The target was a bacterial protein of the DUF488 family. Its site spanned helices and neighbouring loops and was rich in arginine and lysine. The binder was an antibody Fv with a heavy chain (HC) and a light chain (LC). All structures and effects on binding described here were computed, and none was measured in a laboratory.

Target sequence: MIEVRRIYDGLNKDNFNVFVDRLYPRGVKKENFNNVLWAKDLTPSSELRKAYHNKEISFKEFSDSYFKELNGNRDLSFLKGKDIVLLTAVKDIDKSHIPTLLKYLNENL

Starting design: VH: QVQLVQSGAEVKKPGASVKVSCKAFGYDFTDSYMHWVRQAPGQGLEWVGWINPVDGDTNYAQKFQGRVTMTRDTSISTAYMELSRLRSDDTAVYYCARESEETNGIGIWGQGTMVTVSS VL: DIQMTQSPSSVSASVGDRVTIACRASESISDNLNWYQQRPGKAPQLLIYAASKLHSGVPSRFSGSGSGTDFTLTINSLQPEDFATYYCQQGYDDPLTFGGGTKLEIK

A model of the two together, with the target as the first chain:
Amino acid sequence: MIEVRRIYDGLNKDNFNVFVDRLYPRGVKKENFNNVLWAKDLTPSSELRKAYHNKEISFKEFSDSYFKELNGNRDLSFLKGKDIVLLTAVKDIDKSHIPTLLKYLNENL
Amino acid sequence: QVQLVQSGAEVKKPGASVKVSCKAFGYDFTDSYMHWVRQAPGQGLEWVGWINPVDGDTNYAQKFQGRVTMTRDTSISTAYMELSRLRSDDTAVYYCARESEETNGIGIWGQGTMVTVSS
Amino acid sequence: DIQMTQSPSSVSASVGDRVTIACRASESISDNLNWYQQRPGKAPQLLIYAASKLHSGVPSRFSGSGSGTDFTLTINSLQPEDFATYYCQQGYDDPLTFGGGTKLEIK
Repeated sequence: MIEVRRIYDGLNKDNFNVFVDRLYPRGVKKENFNNVLWAKDLTPSSELRKAYHNKEISFKEFSDSYFKELNGNRDLSFLKGKDIVLLTAVKDIDKSHIPTLLKYLNENL
Repeated sequence: QVQLVQSGAEVKKPGASVKVSCKAFGYDFTDSYMHWVRQAPGQGLEWVGWINPVDGDTNYAQKFQGRVTMTRDTSISTAYMELSRLRSDDTAVYYCARESEETNGIGIWGQGTMVTVSS
Repeated sequence: DIQMTQSPSSVSASVGDRVTIACRASESISDNLNWYQQRPGKAPQLLIYAASKLHSGVPSRFSGSGSGTDFTLTINSLQPEDFATYYCQQGYDDPLTFGGGTKLEIK
């Protein structure tokens, strides 16, 4: 099971908390981040982020390209068999990388 | 080499707005928060806020809330700070500064932009 | 907000002296303390990060110590280029805050 949550809404201590943004979530004290796995490797490339935020590509183009970046012999063993909380600092989750990552993880875990 | 290059000095009248730019070189602009810090003549350093270059999210010091707007254009690796309804005590050098993962805080600073507010 | 109290506000010293500058946080910031040097008319430059780690290119005569609330910057064997203003800064929590500065002047 995979739950999505903003990191500012708190951790789920009973679940495996995984932070999936590129940048450290400022405003979260370091002591509260110690029990969170920071999975930077699951985030979109810098080039892809720039293209999307500059409106050079649509959300669909971003999502398709990001899904391709995720695909290809990626070791997900650290996530298998766990109840996962995906944590993000992003305010508008539906327009972020999170829906694409969630789709990928649901298909591959 | 990492470098931040800011726009030139500005002279403004009270009530006007100013927009300072900060162009980044030598690193991936979206890999670091950008901070803005100001220093009034003969005074210490005062944090204005930060911008997350990835999504444009910001956090401002309380005293600037409602008057400052930070933006960025990732296509040209440039951050902006706009301060509105200027008053004489906004006269200061305004610095952009790159957050460093190594330092877990502010690392490299721009050269500063003098903003003078006078009638 | 975390207040940073820096002392002394100014120091007169001679080349070759040892100088210690203190910085106190109003609450624990662990080791999230940076030190900056600012020469007149110039941008601040990072000297020390994580309380005690020298930034690249900084001479070994600079050292930092402390954890929690009490921090020091020590300059051994002052050189002419060390006469500047020094600031501490906490990176633990927003808003980021600076000490009031210590102006190091030639005696």

Numbering runs sequentially along each chain rather than by an antibody scheme, and residues without HC or LC belong to the target. At the start, HC Tyr33, HC Trp50, HC Glu99 and LC Asp94 surrounded the loop residue Arg26, while CDR-H1 met the helix bearing Ser46, Arg49 and Lys50. Each candidate was compared with the working design, the best one up to that point.

The first candidate, HC E99K/LC L96K, gave a large predicted loss. HC Glu99 had lain against Arg26 and formed a salt bridge with it, while LC Leu96 had only grazed it. The variant could not be placed confidently on the target, plausibly because two lysines near an arginine turned attraction into repulsion.

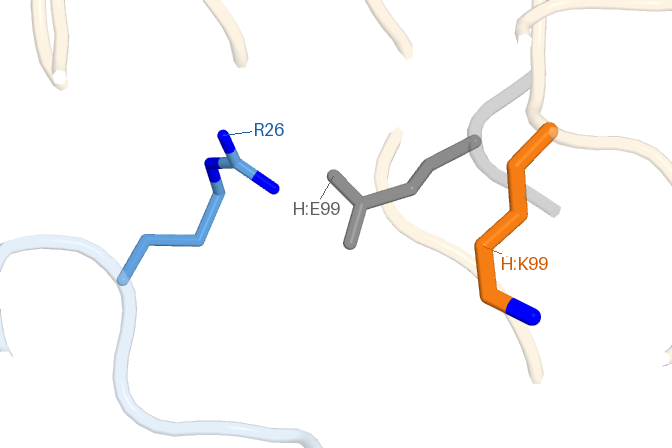
HC E99K near target Arg26, overlaid on the earlier pose, with the old side chain gray, the new one orange and the target blue. The close-ups each come from a single predicted structure, whose polar contacts are dashed; the text counts only contacts that most of the models share.

Predicted affinity was also far lower for HC Y33L/LC L96W. HC Tyr33 had packed against Leu23 and Arg26 and hydrogen-bonded to the Tyr24 backbone. Leucine lacks both ring and hydroxyl, and tryptophan may have crowded Arg26, but no reliable complex emerged to show either effect.

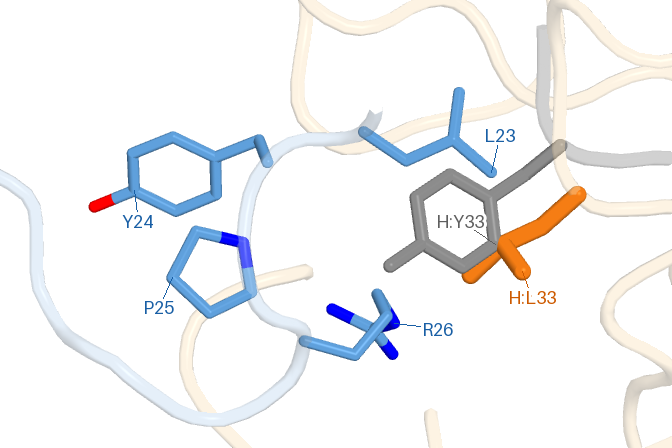
HC Y33L with target Leu23, Tyr24, Pro25 and Arg26.

HC T30I/V54E brought a predicted gain and became the working design. HC Ile30 gave up threonine's hydrogen bonds to Ser46 and Arg49 and rested against both residues and Lys50. HC Val54 had contacted Leu23 and His53, whereas the glutamate kept His53 and formed a salt bridge with Arg49. Packing and charge pairing may both have helped on this basic helix.

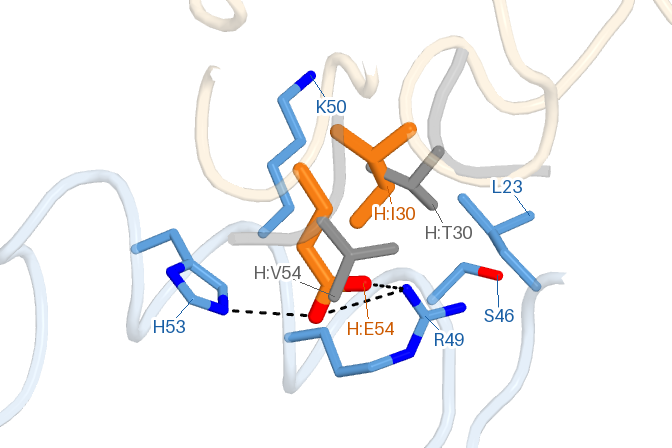
HC T30I/V54E with target Leu23, Ser46, Arg49, Lys50 and His53.

HC S32R/N104L left predicted affinity essentially unchanged and was not kept. Both original residues had made only marginal contact. HC Leu104 now leaned on Tyr24, but HC Arg32 approached the like-charged Lys40, whose salt bridge to HC Glu101 disappeared. These effects may have cancelled.

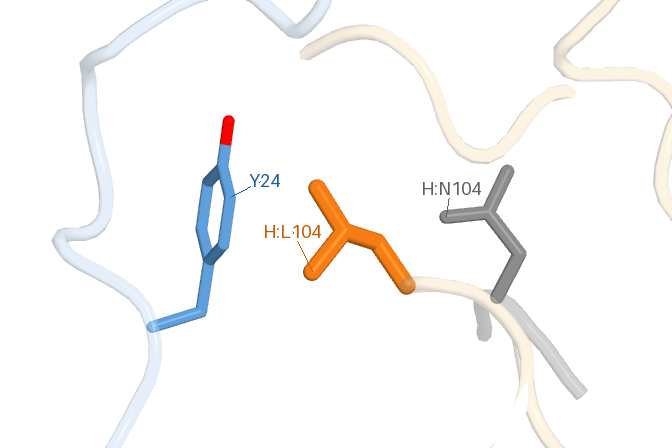
HC N104L beside target Tyr24, with the old binder overlaid on the new pose.

The single swap HC D31N was level with the working design by the score and was also set aside. Asparagine preserved the hydrogen bond to Ser46 and replaced the Arg49 salt bridge with a hydrogen bond, while HC Glu101 gained a salt bridge to Arg22. A neutral polar group therefore seemed sufficient here.

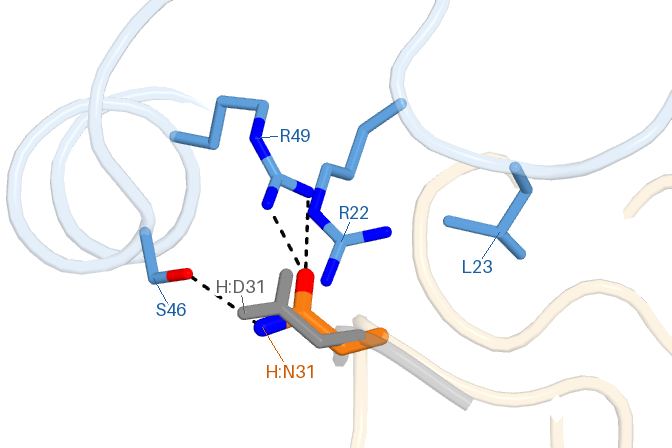
HC D31N with target Arg22, Leu23, Ser46 and Arg49.

Predicted affinity was lower with HC I30A/LC D93W. Alanine lost the isoleucine's packing against Ser46, Arg49 and Lys50 and merely brushed Leu23. LC Trp93 extended a contact with Lys29 to Gly27 and Val28. That added surface may have failed to repay the loss at the helix, although the swaps were not tested separately.

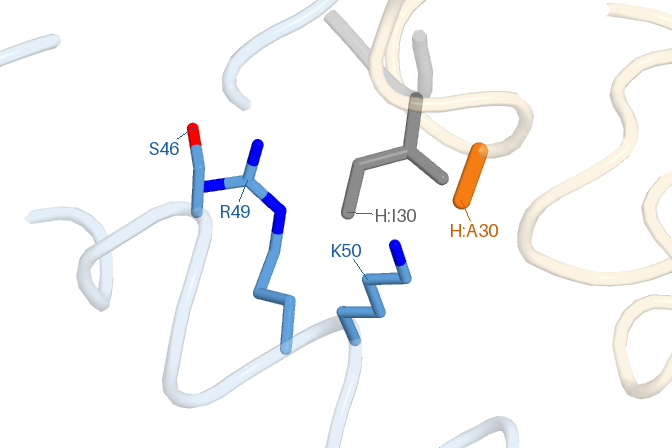
HC I30A with target Ser46, Arg49 and Lys50.

HC N52R was superior by the score and was carried forward. Where asparagine had scarcely reached Leu23, arginine packed against it and hydrogen-bonded to Tyr8 and the Ala89 backbone. HC Tyr33 and LC Gly91 also gained hydrogen bonds to Arg26. The long side chain and its hydrogen-bond donors apparently outweighed the cost of approaching the like-charged Arg6.

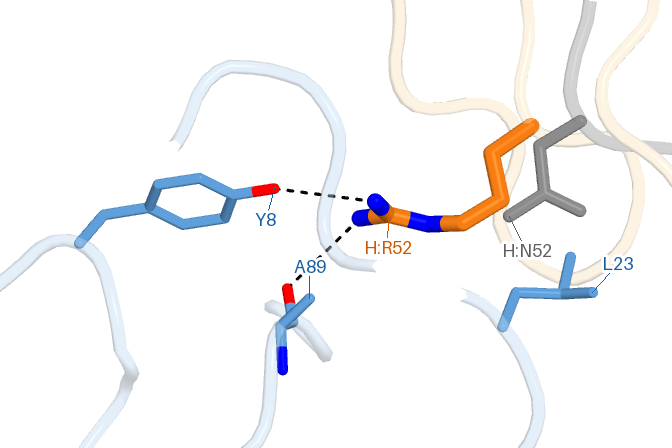
HC N52R with target Tyr8, Leu23 and Ala89.

A predicted loss followed HC S32V. Serine and valine both made only glancing contact with Leu23, and elsewhere a backbone hydrogen bond to Arg26 passed from LC Gly91 to HC Asn104. These contacts did not explain the result.

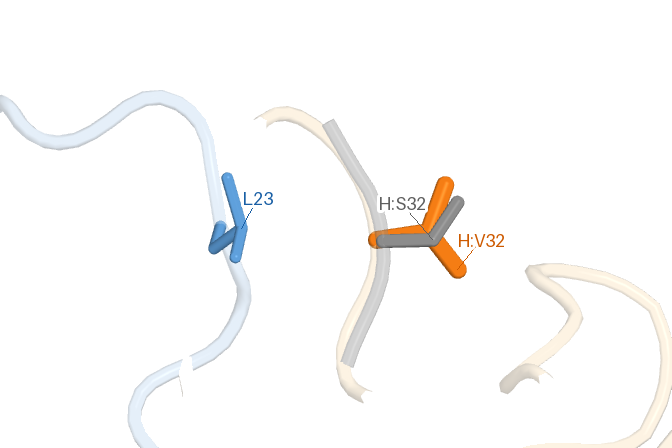
HC S32V beside target Leu23.

HC R52K/LC Y92R was inferior by the score. Lysine retained the Leu23 packing but lost the hydrogen bonds to Tyr8 and Ala89, suggesting that charge alone could not replace the guanidinium group. LC Tyr92 had contacted Lys30 and hydrogen-bonded to Glu31, whereas the arginine sat near the positive Lys29. Either change could have contributed.

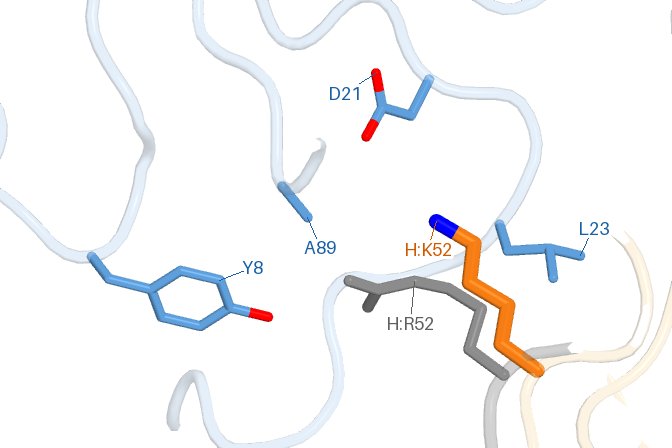
HC R52K with target Tyr8, Asp21, Leu23 and Ala89.

With HC S32R/E54R, predicted affinity was far lower. The candidate removed the glutamate that had paired with Arg49 and hydrogen-bonded to His53, and its binding mode was uncertain. Repulsion from Arg49 was a plausible cause, though the second arginine, at HC position 32, may have added to it.

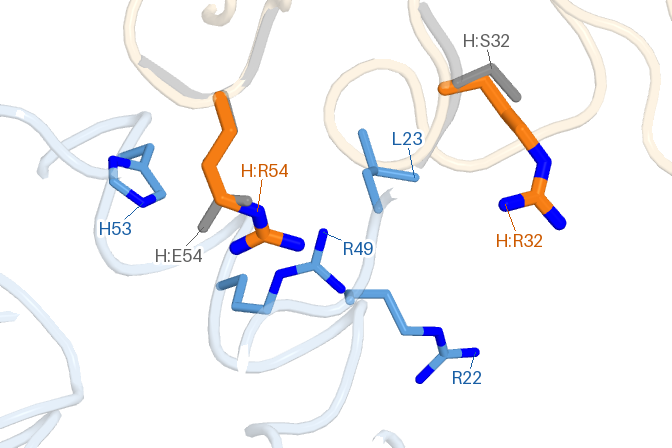
HC S32R/E54R overlaid on the earlier pose, with target Arg22, Leu23, Arg49 and His53.

HC Y33Q/G105W produced a large predicted loss. Glutamine still touched Leu23 and Arg26 and bonded to the Tyr24 backbone, but lacked the tyrosine's packing against Tyr24 and its hydrogen bond to the Arg26 backbone. HC position 105 made no persistent target contact before or after, and the HC Glu101 salt bridge to Lys40 was lost. The missing ring, or bulk in place of a flexible CDR-H3 glycine, could have been responsible.

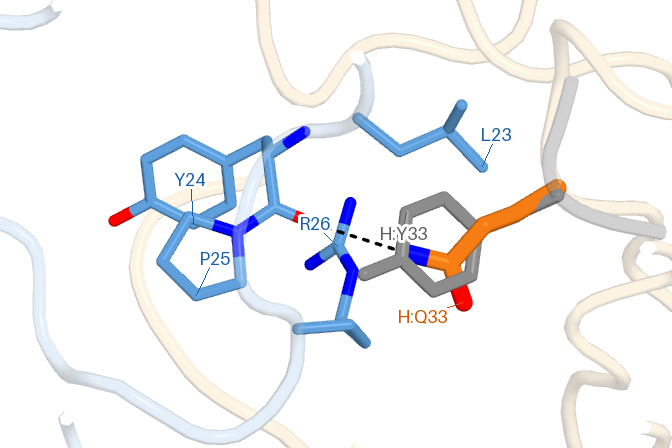
HC Y33Q with target Leu23, Tyr24, Pro25 and Arg26.

The candidate HC D28R/LC D94P was markedly inferior by the score. The aspartates had made only light contact, HC Asp28 with Ser46 and Lys50 and LC Asp94 with Arg26 and Gly27, yet the variant had no dependable modelled position. Losing two acids and adding a base may have spoiled the charge match, and proline may have distorted CDR-L3.

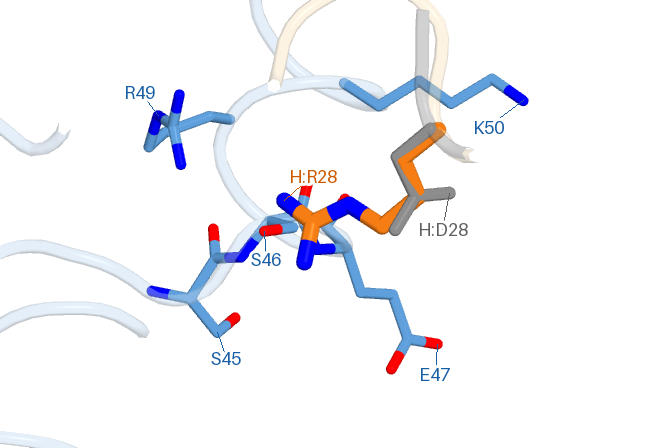
HC D28R overlaid on the earlier pose, with target Ser45, Ser46, Glu47, Arg49 and Lys50.

Predicted affinity was higher for HC D55L/LC N32E, and both swaps entered the working design. Each replaced a residue that had hardly reached the target. HC Leu55 settled against the nonpolar Ala89 and Val90, and LC Glu32 formed a salt bridge with Lys30. HC Arg52 meanwhile lost its bond to Ala89 and its close approach to Arg6. Both new side chains suited their neighbours, but their shares of the gain were unresolved.

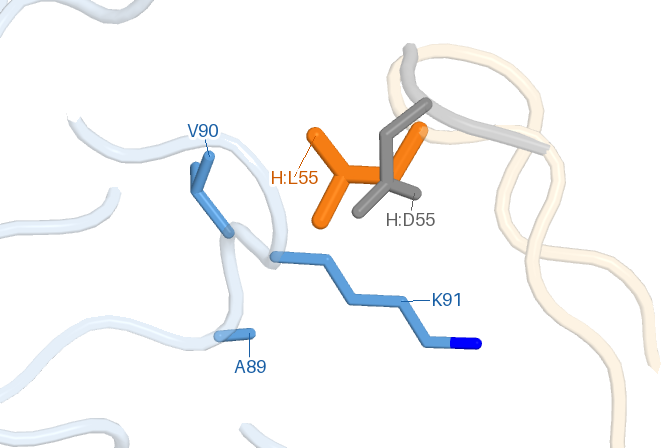
HC D55L with target Ala89, Val90 and Lys91.

On its own, HC Y33E caused a large predicted loss. The tyrosine had lain across Leu23, Tyr24 and Arg26 and hydrogen-bonded to that loop's backbone, and with glutamate no convincing complex was modelled. Even beside an arginine, negative charge seemed a poor substitute for the aromatic side chain.

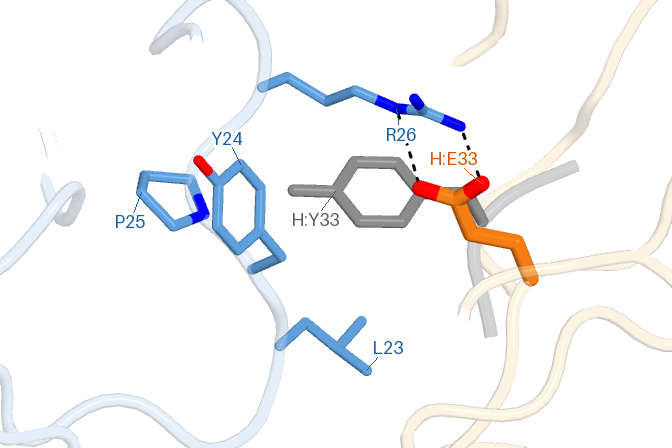
HC Y33E with target Leu23, Tyr24, Pro25 and Arg26.

HC R52Y/LC Y92E had much lower predicted affinity. HC Tyr52 kept the Leu23 contact but not the hydrogen bond to Tyr8. LC Glu92 still met Lys30 and added Lys29 packing and backbone hydrogen bonds, but lay close to the like-charged Glu31. Elsewhere, salt bridges to Lys29 and Lys91 appeared as packing against Ala89 and Arg26 diminished. The lost contacts and the acid pair may have outweighed the additions.

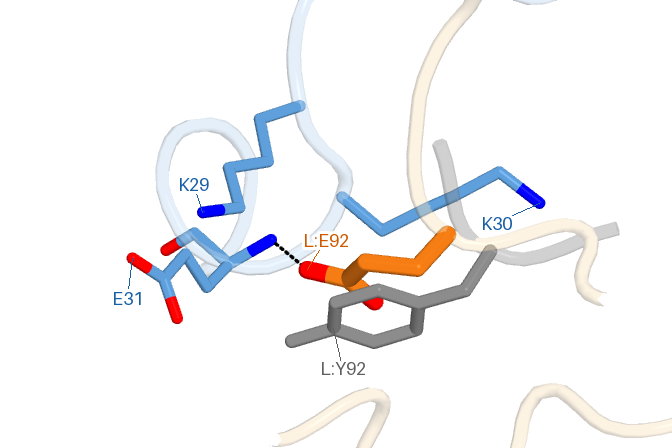
LC Y92E with target Lys29, Lys30 and Glu31.

HC D28G/E101W resulted in a predicted loss. HC Asp28 had paired with Lys50 in the working design, and HC Glu101 with Lys40. Glycine made no lasting contact and tryptophan only skimmed Lys40, so the removal of these salt bridges was the likely explanation.

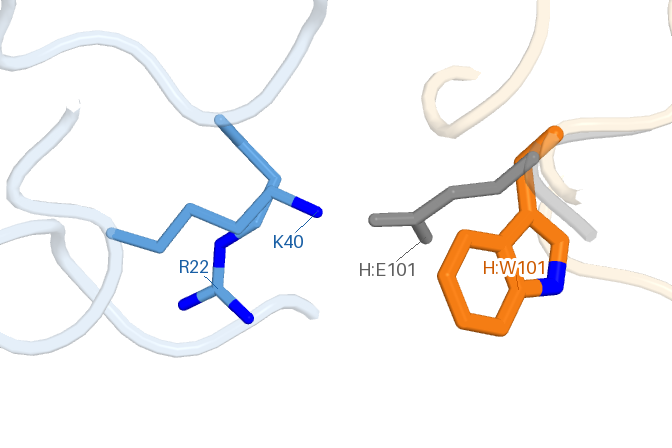
HC E101W with target Arg22 and Lys40.

The best design overall carried HC T30I/N52R/V54E/D55L and LC N32E. Its predicted affinity was far higher than that of the start, and its interface was modelled with confidence.

Final design: VH: QVQLVQSGAEVKKPGASVKVSCKAFGYDFIDSYMHWVRQAPGQGLEWVGWIRPELGDTNYAQKFQGRVTMTRDTSISTAYMELSRLRSDDTAVYYCARESEETNGIGIWGQGTMVTVSS VL: DIQMTQSPSSVSASVGDRVTIACRASESISDELNWYQQRPGKAPQLLIYAASKLHSGVPSRFSGSGSGTDFTLTINSLQPEDFATYYCQQGYDDPLTFGGGTKLEIK

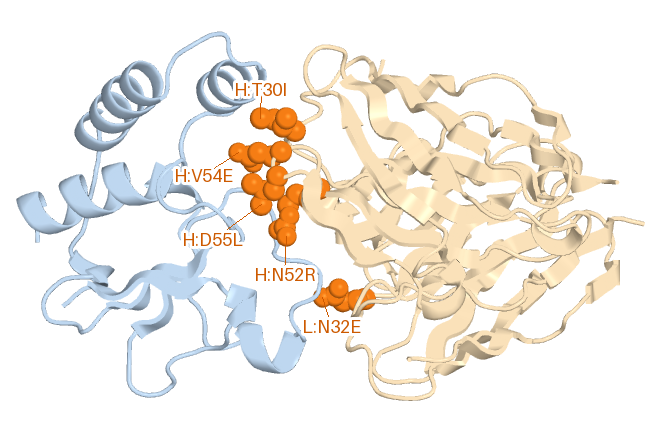
The final complex, with the target pale blue, the binder pale orange and the side chains that differ from the start as orange spheres.

Taken together, the predictions favoured a binder centred on the target loop from Leu23 to Arg26, with tyrosine at HC 33 and with HC Trp50, HC Glu99 and LC Asp94 around Arg26. Beyond this core they favoured acids facing the target's bases: HC Glu54 at Arg49, HC Asp28 at Lys50, HC Glu101 at Lys40 and LC Glu32 at Lys30. HC 31 accepted either aspartate or asparagine. The preferred designs also placed branched nonpolar residues at HC 30, against the helix, and at HC 55, against Ala89 and Val90, and kept tyrosine at LC 92. Many of these preferences rested on paired swaps, whereas the value of HC Tyr33 and of HC Arg52, which reached Tyr8, was supported by single ones. Apart from that arginine, no candidate that added positive charge gave a predicted gain. The predictions thus argued against turning interface acids into bases, replacing HC Tyr33 or HC Arg52, and putting valine in place of HC Ser32.